The target is the gamma subunit of sarcosine oxidase from Phyllobacteriaceae, or possibly one domain of it.

Target sequence: MAEQLTPVSPLAAVSPLGGHTSGHDGTTLAEVTGLALVSLAVSAGSEKAFAAAIRKAWKIEVPPPGMSATAGNIRLIWTAPGQYHLLMVEPQGDPLSPAMKAVSGTAWLTDQSDSHAMLRLQGPRAREALERICPLDLHPGSFAVDAAARTGMEHLGVLLIREEADRYLLLSARSSAHSFLQAVETSLDNTA

The starting binder has 63 residues and two helices: DERFDEYLAYLIKQFERSKRKFERLLKELDRNPKPKERAIQVGEYLKELRIAILELIEEAEAA

Predicted complex (target, then binder):
Amino acid sequence: MAEQLTPVSPLAAVSPLGGHTSGHDGTTLAEVTGLALVSLAVSAGSEKAFAAAIRKAWKIEVPPPGMSATAGNIRLIWTAPGQYHLLMVEPQGDPLSPAMKAVSGTAWLTDQSDSHAMLRLQGPRAREALERICPLDLHPGSFAVDAAARTGMEHLGVLLIREEADRYLLLSARSSAHSFLQAVETSLDNTA
Amino acid sequence: DERFDEYLAYLIKQFERSKRKFERLLKELDRNPKPKERAIQVGEYLKELRIAILELIEEAEAA
């Protein structure tokens, strides 16, 4: 096999044509690159110190359950009690270093960038496609912009974030990325 | 613990939201049987949420 000189995404590795992009009637599904992901497990009793650190570093409030908060190039996502994910767009160097600088002593940190595959579904059919394969009510009155939830989609674990009115970011385990892409793509193709 | 109270409130909210979806799907079944599997999927999720809520309440009462 010829030597590969450029980075190859997990989805590109199982597809000889490279990274994934597909569309259906003005709605697009694409693999996302350039995002770093750091998991944060808040130390027992450190909730106030953690919130102060987040406010100092990024000038946002820690999001309540079921939500995320964004500022600059980051999104802080609630995932479970005392647990958050920090997404960073196009980080400069090691994403763990600036996260550690911000919240050291209040939370345990793990770089999760290589354990996930990330898809973005954007367009007028995005909500319909997602509602067909997950049990959540994604009506805007129930799932506001910046809402985030762990859910199942075709028996795969997914973290779903609503970035904008018709734009969703989906995170699933790297080991199941191909099955996840297929499930979402099939659902999108089946929208009216 | 404030963390447990927030999580319980979140689970209850998720239950109410998914219950609304379930009710919508049931109304669709009255007119058209096609969404049966989707209704079953949401019903199973509601069962899971109910179990999680009850377990959390029992844990809080034992503490």

The target's site includes a largely nonpolar patch at Pro65, Gly66, Trp78 and Pro81, with Glu47 nearby, and a helix and loop running from Glu131 to Ser142. All structures and binding effects here are model predictions, so experiments might show otherwise. Replaced residues always belong to the binder, and the residues they touch belong to the target.

## Variant 1

What happens with tyrosine in place of Arg3, lysine for Arg17, glutamate for Arg24 and phenylalanine for Val42? Arg3 forms a salt bridge with Glu47, Arg17 hydrogen-bonds to Ser142, Arg24 grazes Glu131 and Asp137, and Val42 rests on Pro135.

Prediction: The variant scores below the start. It has no reliable placement, but losing a salt bridge and putting glutamate near acidic residues could both cost.

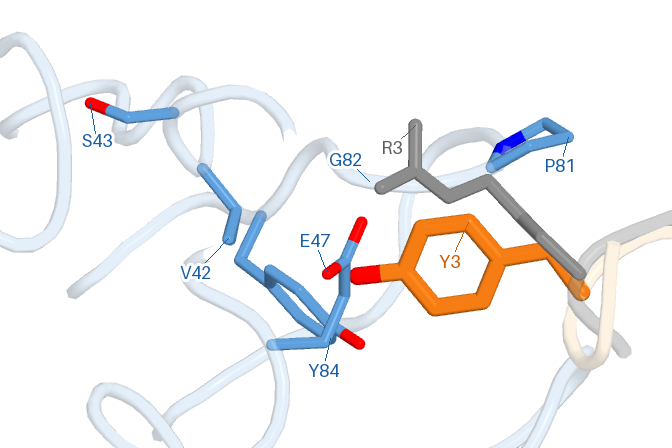
Tyrosine in place of Arg3 near the target's Glu47 and Pro81, with the old side chain gray, the new one orange and target residues blue. Here and below, any dashes link polar atoms that lie close in one sampled model; the description keeps to bonds found in a majority of the models.

## Variant 2

How does the binder fare with isoleucine in place of Tyr10 and glutamine for Arg17? Tyr10 lies against Pro65, Gly66 and Trp78, while Arg17 bonds to Ser142's backbone.

Prediction: This pair is expected to hurt. Its position is uncertain, though isoleucine may cover the patch less well than a flat ring.

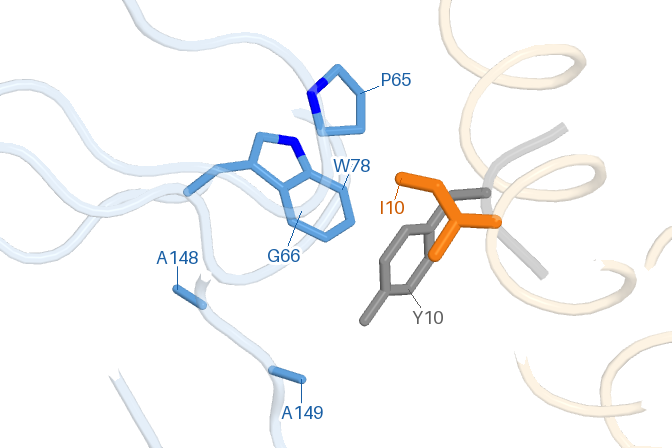
Isoleucine in place of Tyr10, with the target's Pro65, Gly66 and Trp78.

## Variant 3

What about glutamine in place of Arg3 and arginine for Lys21? Arg3 pairs with Glu47, and Lys21 hydrogen-bonds to the backbone of Glu131, Cys134 and Leu136.

Prediction: It scores level with the start, which remains the best design so far. Gln3 only brushes Glu47, and Arg21 bonds to the backbone of Pro135 and Leu136. The salt bridge may be dispensable, or the changes may offset each other.

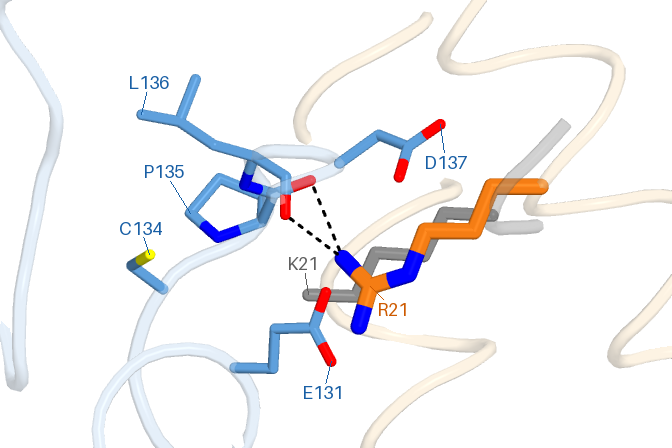
Arginine in place of Lys21, beside the target's Glu131 and Cys134 through Asp137.

## Variant 4

What follows from glutamate in place of Tyr7, asparagine for Tyr10, glutamate for Arg24 and arginine for Gln41? The tyrosines cover Trp78 and nearby prolines, Arg24 skims Asp137, and Gln41 bonds to Ile133's backbone.

Prediction: Binding is predicted to diminish sharply. No dependable arrangement emerges, plausibly because small polar groups replace both rings on the nonpolar patch.

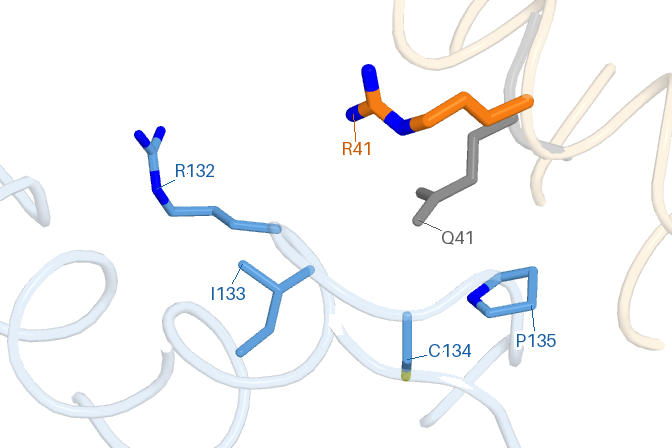
Arginine in place of Gln41 near the target's Arg132 through Pro135, with the variant overlaid on the earlier design's pose.

## Variant 5

What does methionine in place of Glu6, Arg20 and Val42 do, alongside leucine for Gln14? Glu6 touches Pro65, Arg20 hydrogen-bonds to Ser142, Val42 meets Pro135, and Gln14 grazes Leu136.

Prediction: By the model, this variant is less likely to bind. Its placement is unresolved, leaving no contacts to explain why.

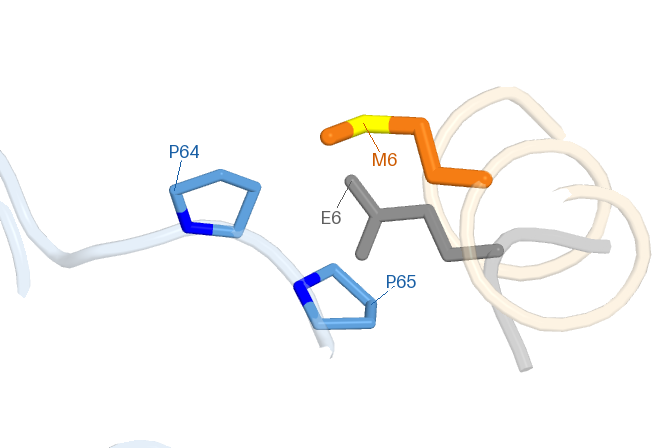
Methionine in place of Glu6, beside the target's Pro64 and Pro65.

## Variant 6

How about lysine in place of Glu6 and histidine for Tyr10? Both original residues touch Pro65, and Tyr10 also reaches Gly66 and Trp78.

Prediction: Predicted affinity is lower. The model cannot place the binder firmly; histidine's smaller, more polar ring may suit the patch poorly.

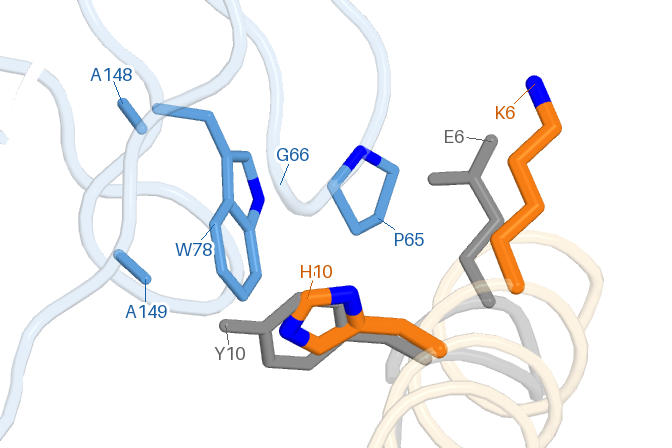
Histidine in place of Tyr10 and lysine for Glu6, near the target's Pro65, Gly66 and Trp78.

## Variant 7

What comes of arginine in place of Glu37 and glutamine for Arg38? On the second helix, Glu37 makes no lasting contact, and Arg38 just reaches Glu131 and Arg132.

Prediction: The pair is predicted to boost binding greatly, giving a new best design so far. Gln38 hydrogen-bonds to Glu131's backbone and leans on Arg132, while Arg37 makes no lasting contact. A neutral residue probably sits more easily against Arg132, though neither replacement is tested alone.

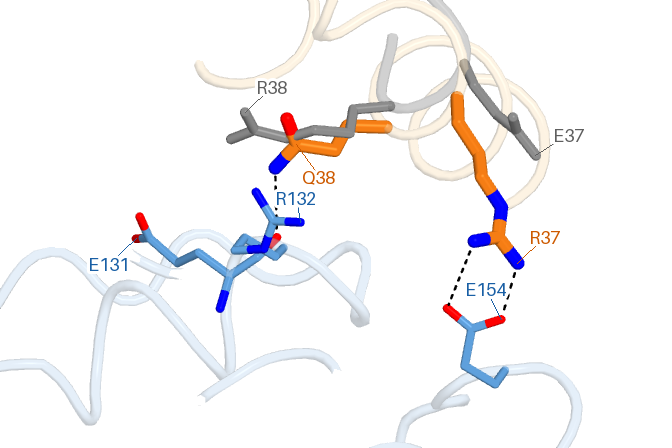
Glutamine in place of Arg38 and arginine for Glu37, with the target's Glu131, Arg132 and Glu154.

## Variant 8

What happens with tryptophan in place of Tyr10 and histidine for Tyr45? Tyr10 covers Pro65, Gly66 and Trp78, while Tyr45 spans Pro135 and Leu136.

Prediction: It scores below the best design so far. Trp10 keeps the same partners, but His45 loses Leu136, which may account for the drop.

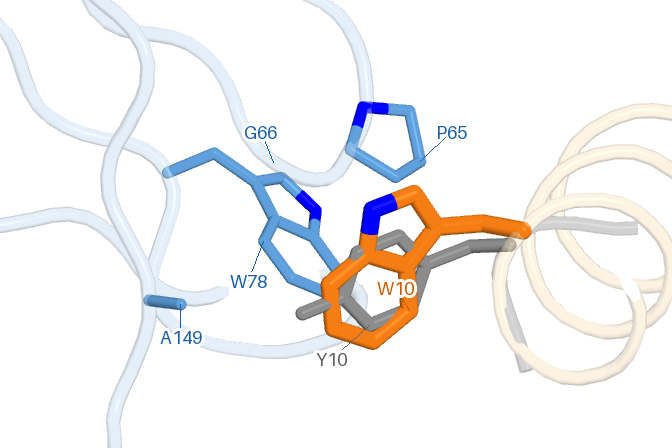
Tryptophan in place of Tyr10, with the target's Pro65, Gly66 and Trp78.

## Variant 9

And tryptophan in place of Tyr10 with leucine for Tyr45? The original rings lie on the Trp78 patch and on Pro135 and Leu136, respectively.

Prediction: These replacements are expected to hurt. Leu45 reaches only Pro135, the binder's Gln41 loses Ile133 and Cys134, and its Lys21 trades a backbone bond from Glu131 to Pro135. Nonpolar character alone seems insufficient at position 45.

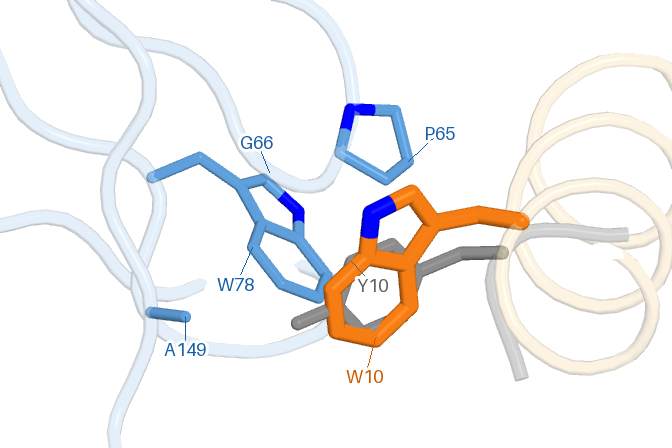
Tryptophan in place of Tyr10, near the target's Pro65, Trp78 and Ala149.

## Variant 10

What results from lysine in place of Glu6 and Arg17, phenylalanine for Tyr10 and leucine for Gln38? Glu6 and Tyr10 touch Pro65, while Arg17 and Gln38 bond to the backbone of Ser142 and Glu131, respectively.

Prediction: Predicted affinity is much lower. Leucine cannot make glutamine's hydrogen bond, but without a trustworthy structure the cause stays open.

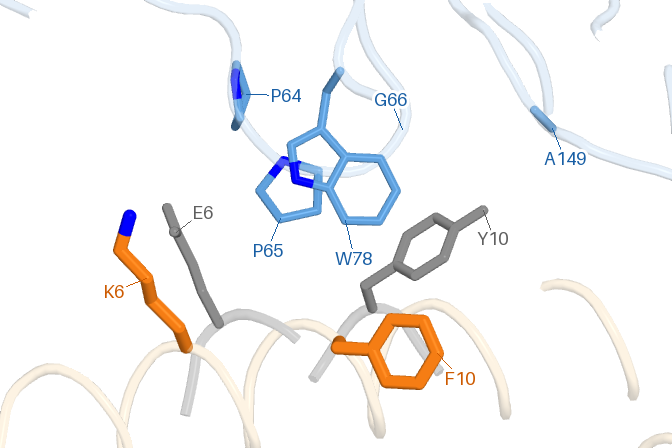
Phenylalanine in place of Tyr10 and lysine for Glu6 near the target's Pro65 and Trp78, overlaid on the earlier design's pose.

## Variant 11

How do lysine in place of Arg3, phenylalanine for Tyr10, and glutamine for both Arg37 and Val42 fare? Arg3 pairs with Glu47, Tyr10 covers the Trp78 patch, Val42 touches Pro135, and Arg37 has no regular partner.

Prediction: The model finds this variant far less likely to bind. Lys3 loses Glu47 and Pro81, Phe10 keeps its partners, Gln37 stays free, and Gln42 adds a bond to Pro135's backbone. Since variant 3 tolerates losing the salt bridge, these contacts do not fully explain the fall.

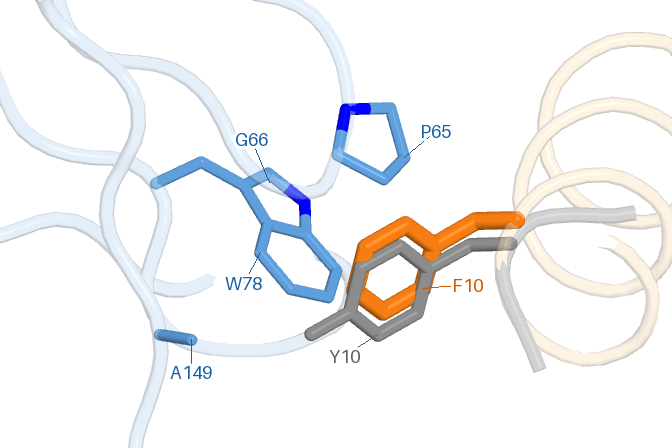
Phenylalanine in place of Tyr10, with the target's Pro65, Gly66 and Trp78.

## Variant 12

What about alanine in place of Glu6 and Pro35, asparagine for Arg17 and lysine for Arg20? Glu6 touches Pro65 and Arg17 bonds to Ser142's backbone. Arg20 and Pro35 have no persistent contacts in this design.

Prediction: The set is expected to help and becomes the best design so far. Asn17 bonds to both the backbone and side chain of Ser142, Ala6 keeps Pro65, Lys20 brushes Asp137, and Ala35 stays clear. The binder's Gln38 loses its Glu131 bond. Asparagine's short amide may fit the serine well, although the credit cannot be separated.

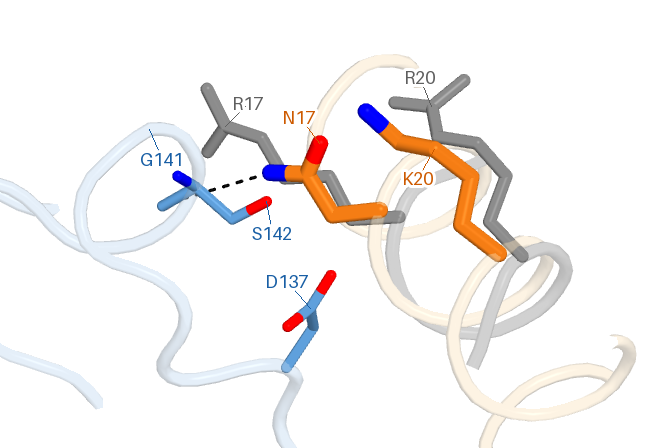
Asparagine in place of Arg17 and lysine for Arg20, with the target's Asp137, Gly141 and Ser142.

## Variant 13

What follows from tryptophan in place of Tyr10, lysine for Glu16, alanine for Gln41 and histidine for Tyr45? Tyr10 covers the Trp78 patch, Glu16 is unengaged, Gln41 bonds to Ile133's backbone, and Tyr45 spans Pro135 and Leu136.

Prediction: Binding is predicted to diminish. Trp10 retains its partners and Lys16 stays free, but Ala41 only skims Pro135. His45 and the binder's Lys21 both lose packing against Leu136, a possible cause.

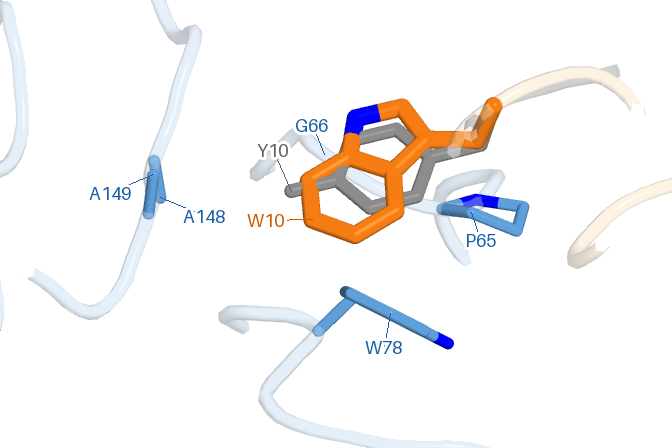
Tryptophan in place of Tyr10, beside the target's Pro65, Gly66 and Trp78.

## Variant 14

How does tryptophan in place of Tyr10 fare with serine for Lys34? Tyr10 lies on Pro65, Gly66 and Trp78, and Lys34 sits near the similarly charged Arg132.

Prediction: This variant scores above the best design so far and takes its place. Trp10 keeps those partners, and Ser34 grazes Arg132. The binder's Arg37 now bonds to Arg132's backbone despite their like charges, while Asn17 loses its backbone bond to Ser142. Removing lysine's repulsion may help. Keeping Tyr45 also distinguishes this from the earlier tryptophan variants.

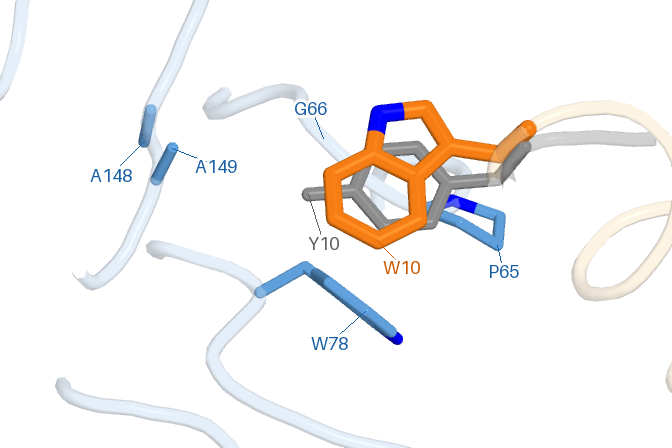
Tryptophan in place of Tyr10, among the target's Pro65, Gly66, Trp78 and Ala149.

## Variant 15

What happens with alanine in place of Gln41 and isoleucine for Ala60? Gln41 bonds to Ile133's backbone and touches Cys134 and Pro135, while Ala60 makes no lasting contact.

Prediction: Predicted affinity is essentially unchanged, and the pair is not kept. Ala41 merely brushes Pro135 and Ile60 stays unengaged, suggesting that Gln41's hydrogen bond is not essential.

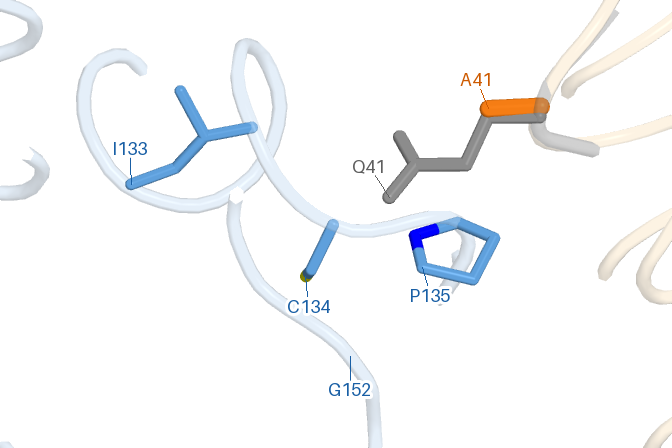
Alanine in place of Gln41, near the target's Ile133, Cys134 and Pro135.

## What this target wants

Variant 14, which also carries the replacements from variants 7 and 12, is the overall best. It scores far above the start, with a confidently predicted interface.

Final sequence: DERFDAYLAWLIKQFENSKKKFERLLKELDRNPSAKRQAIQVGEYLKELRIAILELIEEAEAA

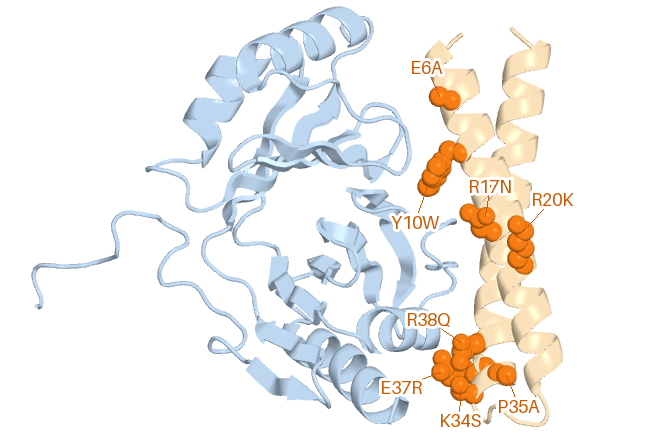
The final complex, with the target pale blue, the binder pale orange and side chains that differ from the start as orange spheres.

On the binder's first helix, the predictions favor large aromatic rings, Tyr7 and Trp10, over the target's Trp78 and nearby prolines, with small Ala6 against Pro65. Polar groups meet the target's other stretch: Asn17 bonds to Ser142, Lys21 to the backbone, and Arg24 to Asp137 and His139. Arg3 pairs with Glu47, though that bridge may be optional.

On the second helix, they favor Tyr45 across the target's Pro135 and Leu136, Val42 on Pro135, and neutral Ser34 and Gln38 beside Arg132. Arg37 shows that a positive charge can fit there when it bonds to the backbone, and Gln41 appears replaceable.

The predictions discourage smaller side chains at binder positions 7, 10 and 45, glutamate at 24, and positive charges at 34 and 38. Every variant combines replacements, so these individual preferences remain inferences.